Designing a binder against a DUF1653 domain protein: what the predictions teach

The most distinctive feature of this site is a tryptophan on a strand edge, with an isoleucine on one side and a leucine on the other. A binder can pair its own strand with that edge and lay side chains over the neighbouring greasy surface. The target is a DUF1653 domain-containing protein from Bacteria, and the binder is a 72-residue minibinder.

Target sequence: MNEFADMPTLPLGTYEHYKGKRYQVLGIGRHTEANEYFVVYAPLYEHSGQPDIWLRPYAMFTSNVEVNGEIIPRFKAVEV

Starting design: SEEDDIRVKVELTDNDDDSTPSSLSIRDIIDILESFLDWIENNLDGKDKKVKKIKKLVEKPIKRLKKLLKNS

Backbone model:
Amino acid sequence: MNEFADMPTLPLGTYEHYKGKRYQVLGIGRHTEANEYFVVYAPLYEHSGQPDIWLRPYAMFTSNVEVNGEIIPRFKAVEV
Amino acid sequence: SEEDDIRVKVELTDNDDDSTPSSLSIRDIIDILESFLDWIENNLDGKDKKVKKIKKLVEKPIKRLKKLLKNS
Repeated sequence: MNEFADMPTLPLGTYEHYKGKRYQVLGIGRHTEANEYFVVYAPLYEHSGQPDIWLRPYAMFTSNVEVNGEIIPRFKAVEV
Repeated sequence: SEEDDIRVKVELTDNDDDSTPSSLSIRDIIDILESFLDWIENNLDGKDKKVKKIKKLVEKPIKRLKKLLKNS
């Protein structure tokens, strides 16, 4: 039985942030005490010499943003 | 900090509003990362080379963060 049977889904793959940078979504984690899901992802543009693991609340990752009066996705899946 | 290890970056805000989640403690970050490892074991093929690499990337910062808790 999968402990995450009722968790939200997020297709793995490449996503583009609304500011143009791209990221690889690796999977989902849960902050158990807060019952809050986090997206685990990594920048595709980063060249610091060390890989980074980034965490962001699922709700924020999948939300929209307002840019110049337009509502657009914060991150959108892209075909690579 | 000169010995470049894998880094974990928490992005609680995208500089787009003041409504940020509560700050995450080191313990909270470990909890999230360990739950991600469990997610991998239940959802991905553990014998896949890419999956093994991802697990190693996450296991190192988990160890470092746990050591920080013990030393604090």

The tryptophan is Trp54 of the target, between Ile53 and Leu55. In the starting design, binder residues 7 to 11 run along this edge, and Arg7, Lys9 and Glu11 form backbone-to-backbone hydrogen bonds with it. Helix 2 of the binder covers a second surface: Ile32 packs on the target's Gly29, His31, Phe38 and Leu55, Phe36 on Leu26, Gly27, Ile28 and Val40, and Trp39 on Phe4, Met7, Leu12 and Gly27. Around the rim, the binder's Asp14 and Asp16 form salt bridges with the target's Arg56 and Arg74.

Both the structures and the binding outcomes here are computed; none has been measured. Each candidate is compared with the current lead, which at first is the starting design.

1. The first candidate carries two changes, D4Q in helix 1 and S35N in helix 2. It comes out level with the current lead in the prediction, so the lead stays. Residue 4 has no steady contact with the target before or after. Ser35 hydrogen-bonds to the backbone of the target's Arg30 and packs on that residue; Asn35 keeps both contacts and adds a hydrogen bond to Thr32. Elsewhere, the binder's Trp39 loses its packing on Leu12 and Gly27. Asparagine is polar like serine, which may be why it fits here.

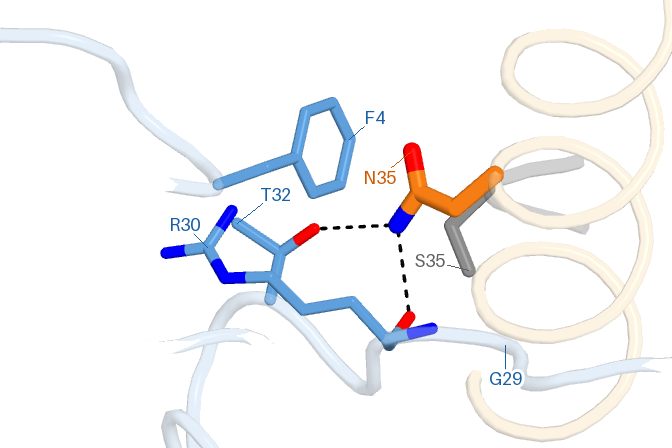
Close-up of S35N near the target's Phe4, Gly29, Arg30 and Thr32, with the old side chain in gray, the new one in orange and the target's residues in blue. Here and below, any dashes link polar atoms that lie close in one sampled model; only those that persist from model to model count as bonds in the text.

2. This candidate combines E11F in strand 1 with N43L in helix 2. Neither a gain nor a loss is predicted, and the current lead is kept. Glu11 packs on the target's Arg56, while Phe11 packs on Trp54 instead. The backbone hydrogen bonding with Leu55 survives, as it does not depend on the side chain. Residue 43 has no steady contact in either version. One plausible reading is that the new aromatic contact only makes up for the lost one.

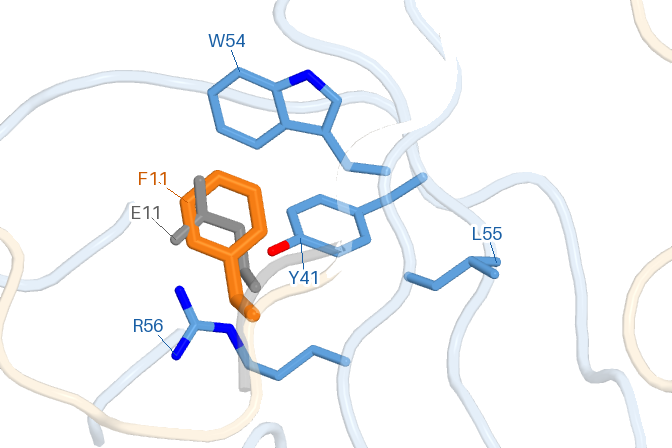
Close-up of E11F with the target's Tyr41, Trp54, Leu55 and Arg56.

3. The single change is F36W, in the middle of helix 2. The candidate is expected to be a weaker binder than the current lead, which remains in place. Trp36 packs on the same four target residues as Phe36: Leu26, Gly27, Ile28 and Val40. The differences lie nearby, where the binder's Leu33 loses Leu55 and Trp39 loses Leu12 and Gly27, while Asp14 gains packing on Arg74. Tryptophan is larger than phenylalanine, so its bulk may disturb the neighbouring side chains.

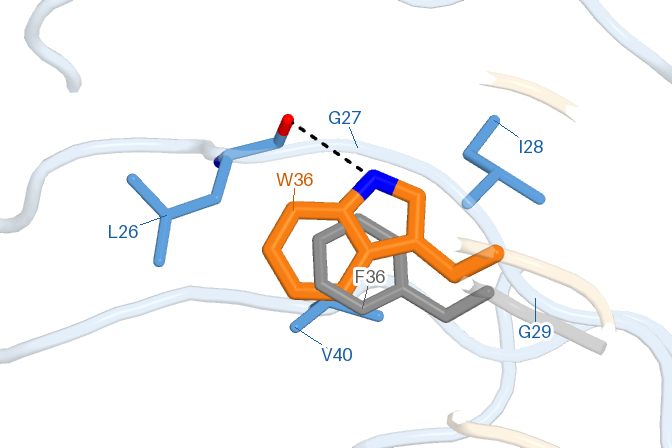
Close-up of F36W with the target's Leu26, Gly27, Ile28, Gly29 and Val40.

4. Here L33F is made one turn earlier in helix 2. It comes out behind in the prediction, and the current lead does not change. Leu33 packs on the target's Leu55; Phe33 packs on Leu55 and Ile53, and the binder's Ile6 also gains Ile53. Against that, Val8 loses Leu55 and Trp39 loses Gly27. The larger ring gains contact of its own but may crowd its neighbours.

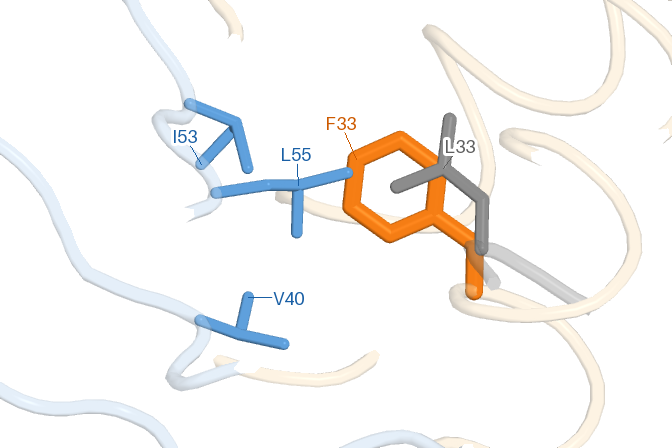
Close-up of L33F with the target's Val40, Ile53 and Leu55.

5. Two adjacent changes, D31P and I32P, fall within helix 2. The candidate is expected to be a far weaker binder, and the current lead stands. Before the changes, Asp31 hydrogen-bonds to both the side chain and the backbone of the target's Thr32, and Ile32 packs on Gly29, His31, Phe38 and Leu55. Afterwards the model cannot place either proline reliably against the target. Proline lacks the backbone N-H that a helix uses for hydrogen bonding, so the helix itself is probably disrupted. The pair cannot show which proline does more harm.

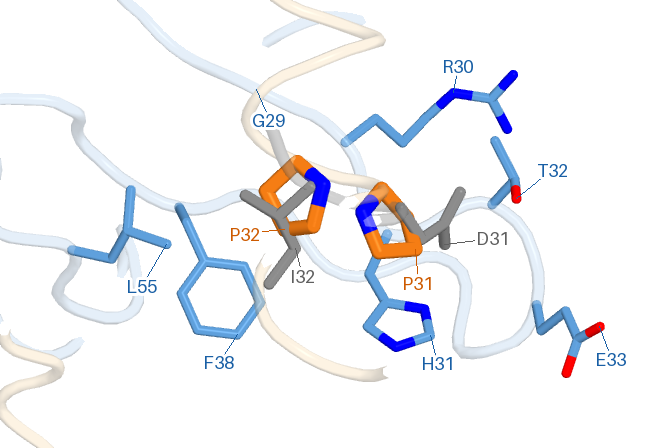
Close-up of D31P and I32P with the target's Gly29, Arg30, His31, Thr32, Glu33, Phe38 and Leu55.

6. The change is N43H, near the end of helix 2. The prediction puts it on a par with the current lead, which is retained. Asn43 has no steady contact with the target, and His43 manages only a glancing one with Met7. So slight a contact would not be expected to shift the balance much.

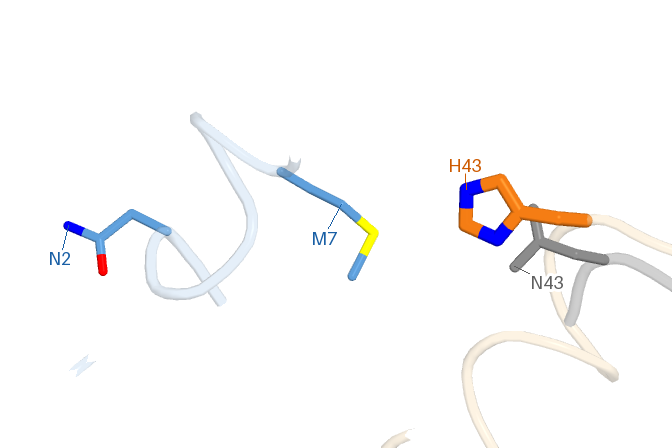
Close-up of N43H with the target's Asn2 and Met7.

7. V8F and K9E alter neighbouring residues where the binder meets the target's strand edge. Together they come out behind in the prediction, leaving the current lead as it was. Val8 packs on Leu55, but Phe8 only grazes Ile53. Lys9 packs on Trp54 and shares backbone hydrogen bonds with Ile53 and Leu55; Glu9 keeps only the bonding with Leu55. The binder's Arg7 also loses its backbone bonding with Ile53, Leu33 loses Leu55, and Trp39 loses Leu12. The weaker strand pairing is a likely cause, though the two changes cannot be separated.

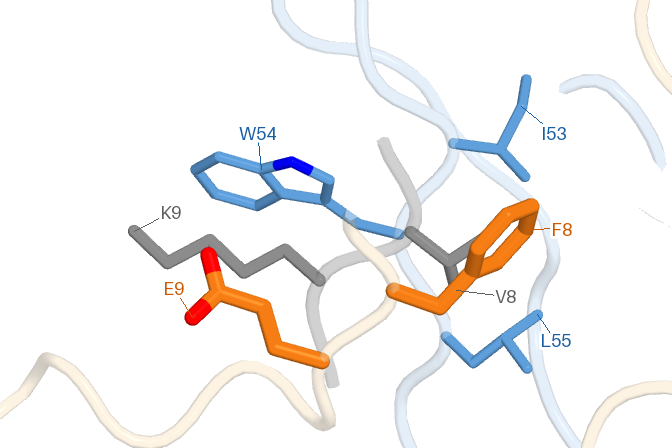
Close-up of V8F and K9E with the target's Ile53, Trp54 and Leu55.

8. F36I returns to the middle of helix 2. This candidate is expected to be a weaker binder, and the current lead holds. Phe36 reaches Leu26, Gly27, Ile28 and Val40; Ile36 gives up Leu26 and picks up Gly29. Leu33 gains Val40, but Val8 loses Leu55 and Asp31 loses both hydrogen bonds to Thr32. Isoleucine is smaller than phenylalanine, and the loss of Leu26 may reflect that.

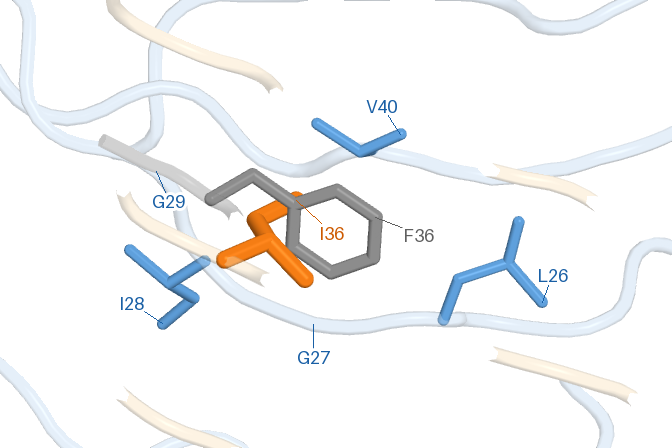
Close-up of F36I with the target's Leu26, Gly27, Ile28, Gly29 and Val40.

9. K9L in strand 1 is paired with W39F in helix 2. The pair comes out behind in the prediction, and the current lead is unchanged. Leu9 keeps every listed contact of Lys9: packing on Trp54 and backbone hydrogen bonds with Ile53 and Leu55. At position 39 the difference is clear, as Trp39 packs on Phe4, Met7, Leu12 and Gly27, but Phe39 on Met7 alone. A new salt bridge between the binder's Asp16 and the target's Lys19 does not rescue the result. The smaller ring probably covers too little, although K9L may contribute to the loss.

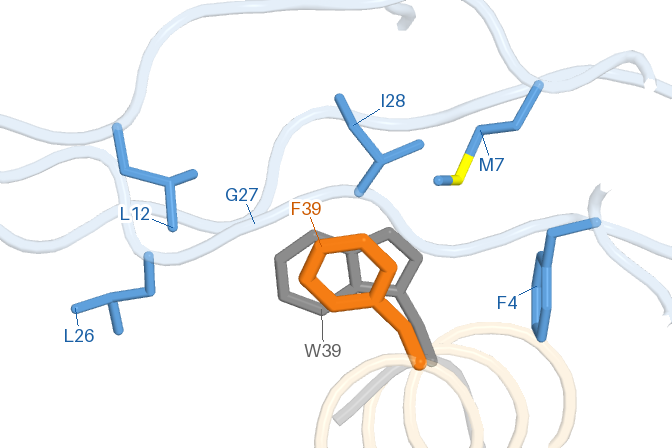
Close-up of W39F with the target's Phe4, Met7, Leu12, Leu26, Gly27 and Ile28.

10. The next candidate joins E11G in strand 1 to S35T in helix 2. Its predicted binding matches that of the current lead, which stays. Gly11 loses the packing on Arg56 but keeps the backbone hydrogen bonding with Leu55. Thr35 repeats what Ser35 does, with a hydrogen bond to the backbone of Arg30 and packing on that residue. Threonine has a hydroxyl group like serine's, which may explain why this contact is preserved.

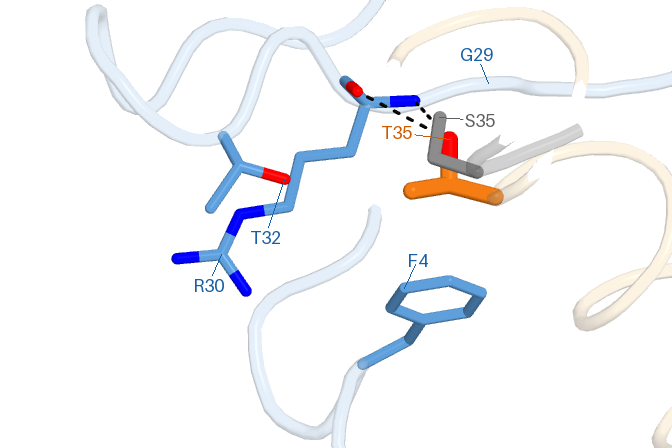
Close-up of S35T with the target's Phe4, Gly29, Arg30 and Thr32.

11. V10L lengthens a side chain in strand 1. The candidate is expected to be a weaker binder, so the current lead remains. Val10 and Leu10 both pack on Leu55. Elsewhere, the binder's Asp14 gains His17, and Trp39 loses Leu12 and Gly27. Those same two losses accompany a level result in candidate 1, so they do not settle the matter. The contacts leave this outcome largely unexplained.

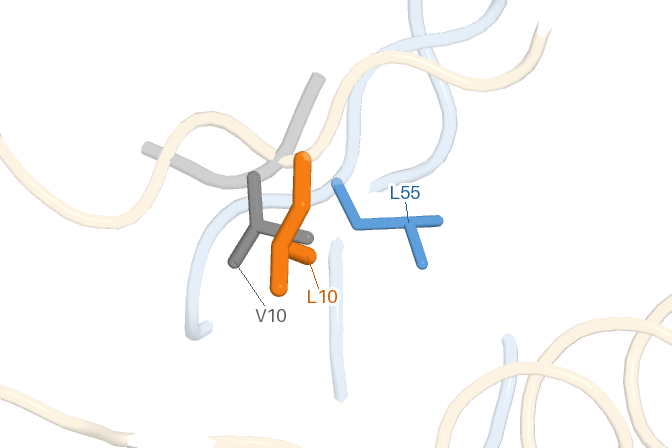
Close-up of V10L with the target's Leu55.

12. The change is D28Q, near the start of helix 2. It comes out behind in the prediction, and the current lead is kept. Asp28 hydrogen-bonds to the target's His31 and packs on it, while lying close to the like-charged Glu33. Gln28 keeps both His31 contacts and removes the charge clash. The binder's Arg7 even gains a hydrogen bond to Ser48 and a salt bridge with Asp52. Since the listed contacts look no worse, the lost negative charge may be what matters beside His31.

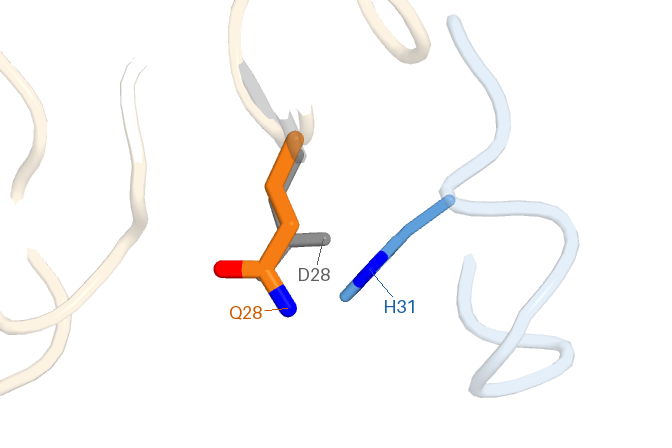
Close-up of D28Q with the target's His31.

13. E11I is a single change in strand 1. It comes out ahead in the prediction and becomes the current lead. Glu11 packs only on Arg56, whereas Ile11 packs on both Trp54 and Arg56, and the backbone hydrogen bonding with Leu55 is retained. A nonpolar side chain suits the face of Trp54, and covering both residues may be the advantage. Phe11, in candidate 2, reaches Trp54 but not Arg56.

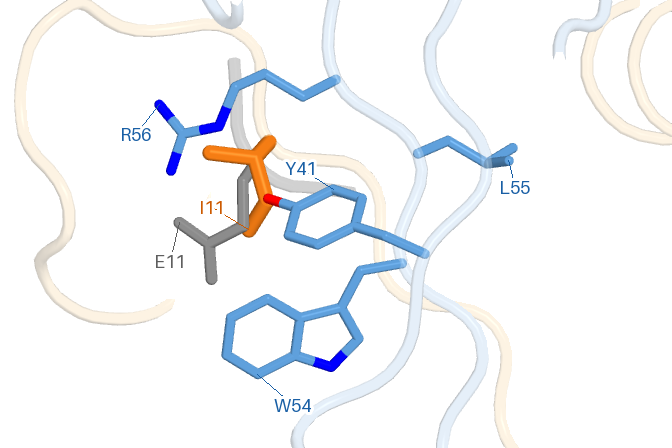
Close-up of E11I with the target's Tyr41, Trp54, Leu55 and Arg56.

14. Working from the new lead, this candidate makes K9N in strand 1. It is expected to be a weaker binder, and the current lead, with Ile11, stays. The listed contacts do not change: Asn9, like Lys9, packs on Trp54 and shares backbone hydrogen bonds with Ile53 and Leu55. They therefore do not explain the loss. All three replacements tried here, Glu, Leu and Asn, remove lysine's positive charge, so that charge may help, though no contact identifies a partner.

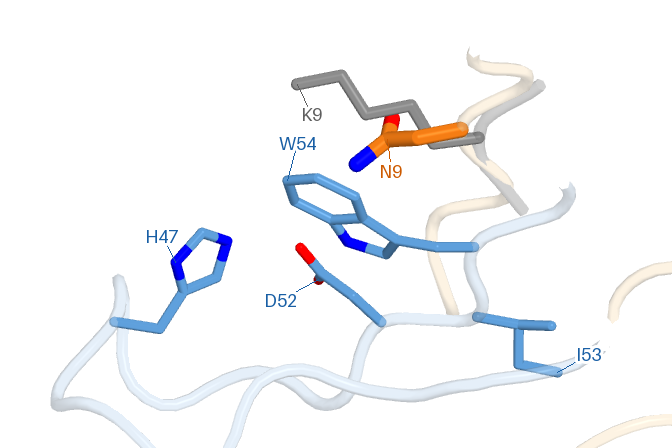
Close-up of K9N with the target's His47, Asp52, Ile53 and Trp54.

15. R7L, at the edge of the strand pairing, comes with N42R in helix 2. The combination comes out behind in the prediction, without displacing the current lead. In that lead, Arg7 hydrogen-bonds to Gln50 and shares backbone hydrogen bonds with Pro51 and Ile53. Leu7 keeps only the one with Ile53. Arg42 packs on Phe4, where Asn42 has no steady contact, and Ser35 gains Gly29. Leucine's side chain cannot hydrogen-bond to Gln50, which may be part of the cost.

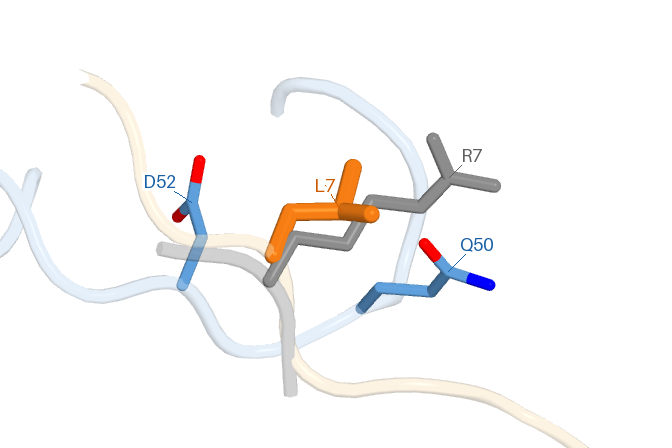
Close-up of R7L with the target's Gln50 and Asp52.

16. N42R is now tested alone. The predicted binding is essentially unchanged, and the current lead stays. Arg42 only skims Phe4. Because this change by itself is neutral, the loss in candidate 15 more likely comes from R7L, or from the two changes acting together.

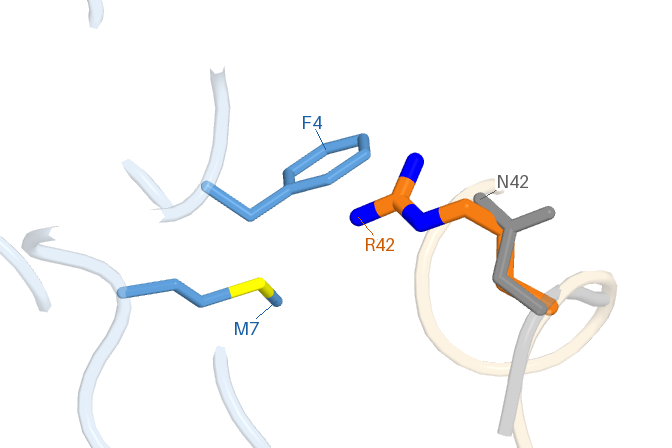
Close-up of N42R with the target's Phe4 and Met7.

17. R7F and F36L are made together, one beside the strand edge and one in helix 2. The candidate is expected to be a stronger binder, and it becomes the current lead. Phe7 touches Pro51 and Ile53 only lightly, and Arg7's hydrogen bonds are gone. Leu36 keeps all four contacts of Phe36: Leu26, Gly27, Ile28 and Val40. Around them, Ile29 gains Leu55, Leu57 gains Leu26, and Leu33 exchanges Leu55 for Val40, while Trp39 loses Leu12 and Gly27. The smaller Leu36 may let the neighbouring side chains settle closer, but neither change can be credited alone.

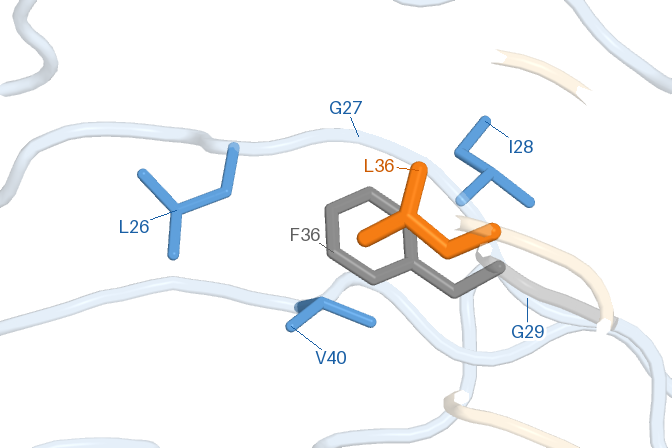
Close-up of F36L with the target's Leu26, Gly27, Ile28, Gly29 and Val40.

18. W39N alters helix 2 of this newest lead. It comes out behind in the prediction, and the current lead is retained. Trp39 packs on Phe4 and Met7; Asn39 has only a faint contact with Met7. Leu36 also loses Leu26, although Phe7 gains backbone hydrogen bonding with Ile53. Asparagine is small and polar, a poor substitute for a large aromatic ring on this nonpolar patch.

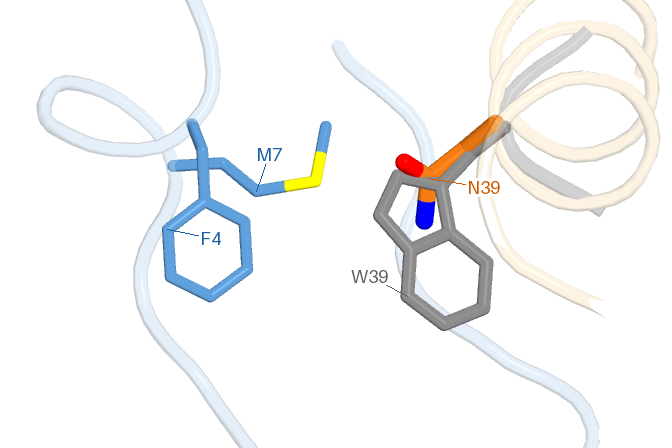
Close-up of W39N with the target's Phe4 and Met7.

19. D28E in helix 2 is combined with L44Y in the loop that follows. The pair is expected to be a weaker binder, so the current lead stands. Glu28 keeps the hydrogen bond to His31 and the packing on it, but now lies close to the like-charged Glu33. Tyr44 packs on Leu12, which Leu44 hardly reaches. Elsewhere, Ile29 loses Leu55, Leu36 loses Leu26, and Pro61 loses Ile53. Repulsion from Glu33 may contribute, but the two changes are not separated.

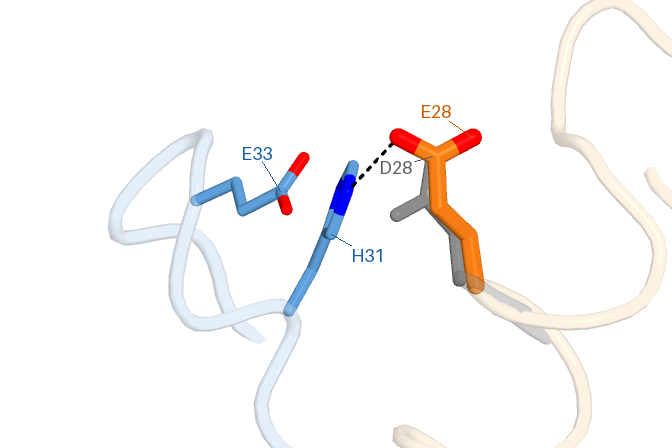
Close-up of D28E with the target's His31 and Glu33.

The best design overall is therefore the one from candidate 17. It carries R7F, E11I and F36L, and is predicted to be a far stronger binder than the starting design.

Final design: SEEDDIFVKVILTDNDDDSTPSSLSIRDIIDILESLLDWIENNLDGKDKKVKKIKKLVEKPIKRLKKLLKNS

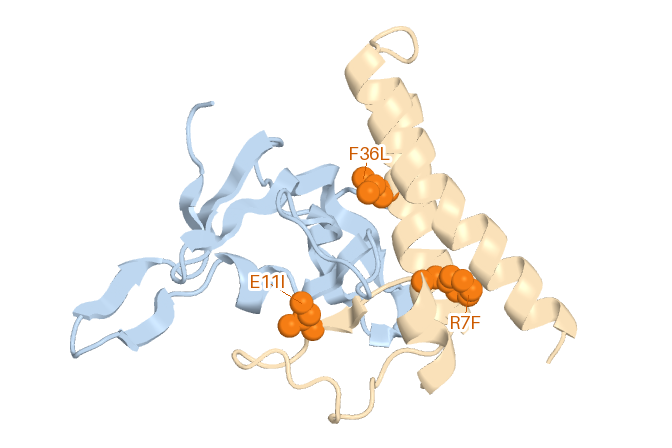
The whole final complex, with the target in pale blue, the binder in pale orange and the side chains that differ from the start shown as orange spheres.

What this target wants from a binder, as far as the predictions show, is a strand along residues 53 to 55 and a mostly nonpolar helix beside it. On the binder's strand, position 11 favors isoleucine, which covers both Trp54 and Arg56; phenylalanine and glycine come out level there, each alongside a second change. Position 9 favors lysine, although its contacts do not show why. Position 10 favors valine over the longer leucine. At position 8, valine packs well on Leu55, while phenylalanine has been tried only together with K9E. Position 7 stays uncertain: phenylalanine belongs to a successful pair, and leucine to an unsuccessful one.

On helix 2, position 36 needs a nonpolar side chain that fits over Leu26, Gly27, Ile28 and Val40. Tryptophan and isoleucine each fall behind phenylalanine there, and leucine does well in company with R7F. Position 39 favors tryptophan over Phe4 and Met7; asparagine loses on its own, and phenylalanine loses alongside K9L. Position 33 favors leucine over the bulkier phenylalanine. Position 28 favors aspartate facing His31, since glutamine loses the charge and glutamate, tested with L44Y, moves close to Glu33.

Other positions look forgiving. Small polar residues at 35 can all hold the backbone of Arg30, and the changes tried at 42 and 43 make little difference. The predictions advise against prolines within helix 2, against polar replacements for Trp39, and against assuming that a longer list of contacts means stronger binding.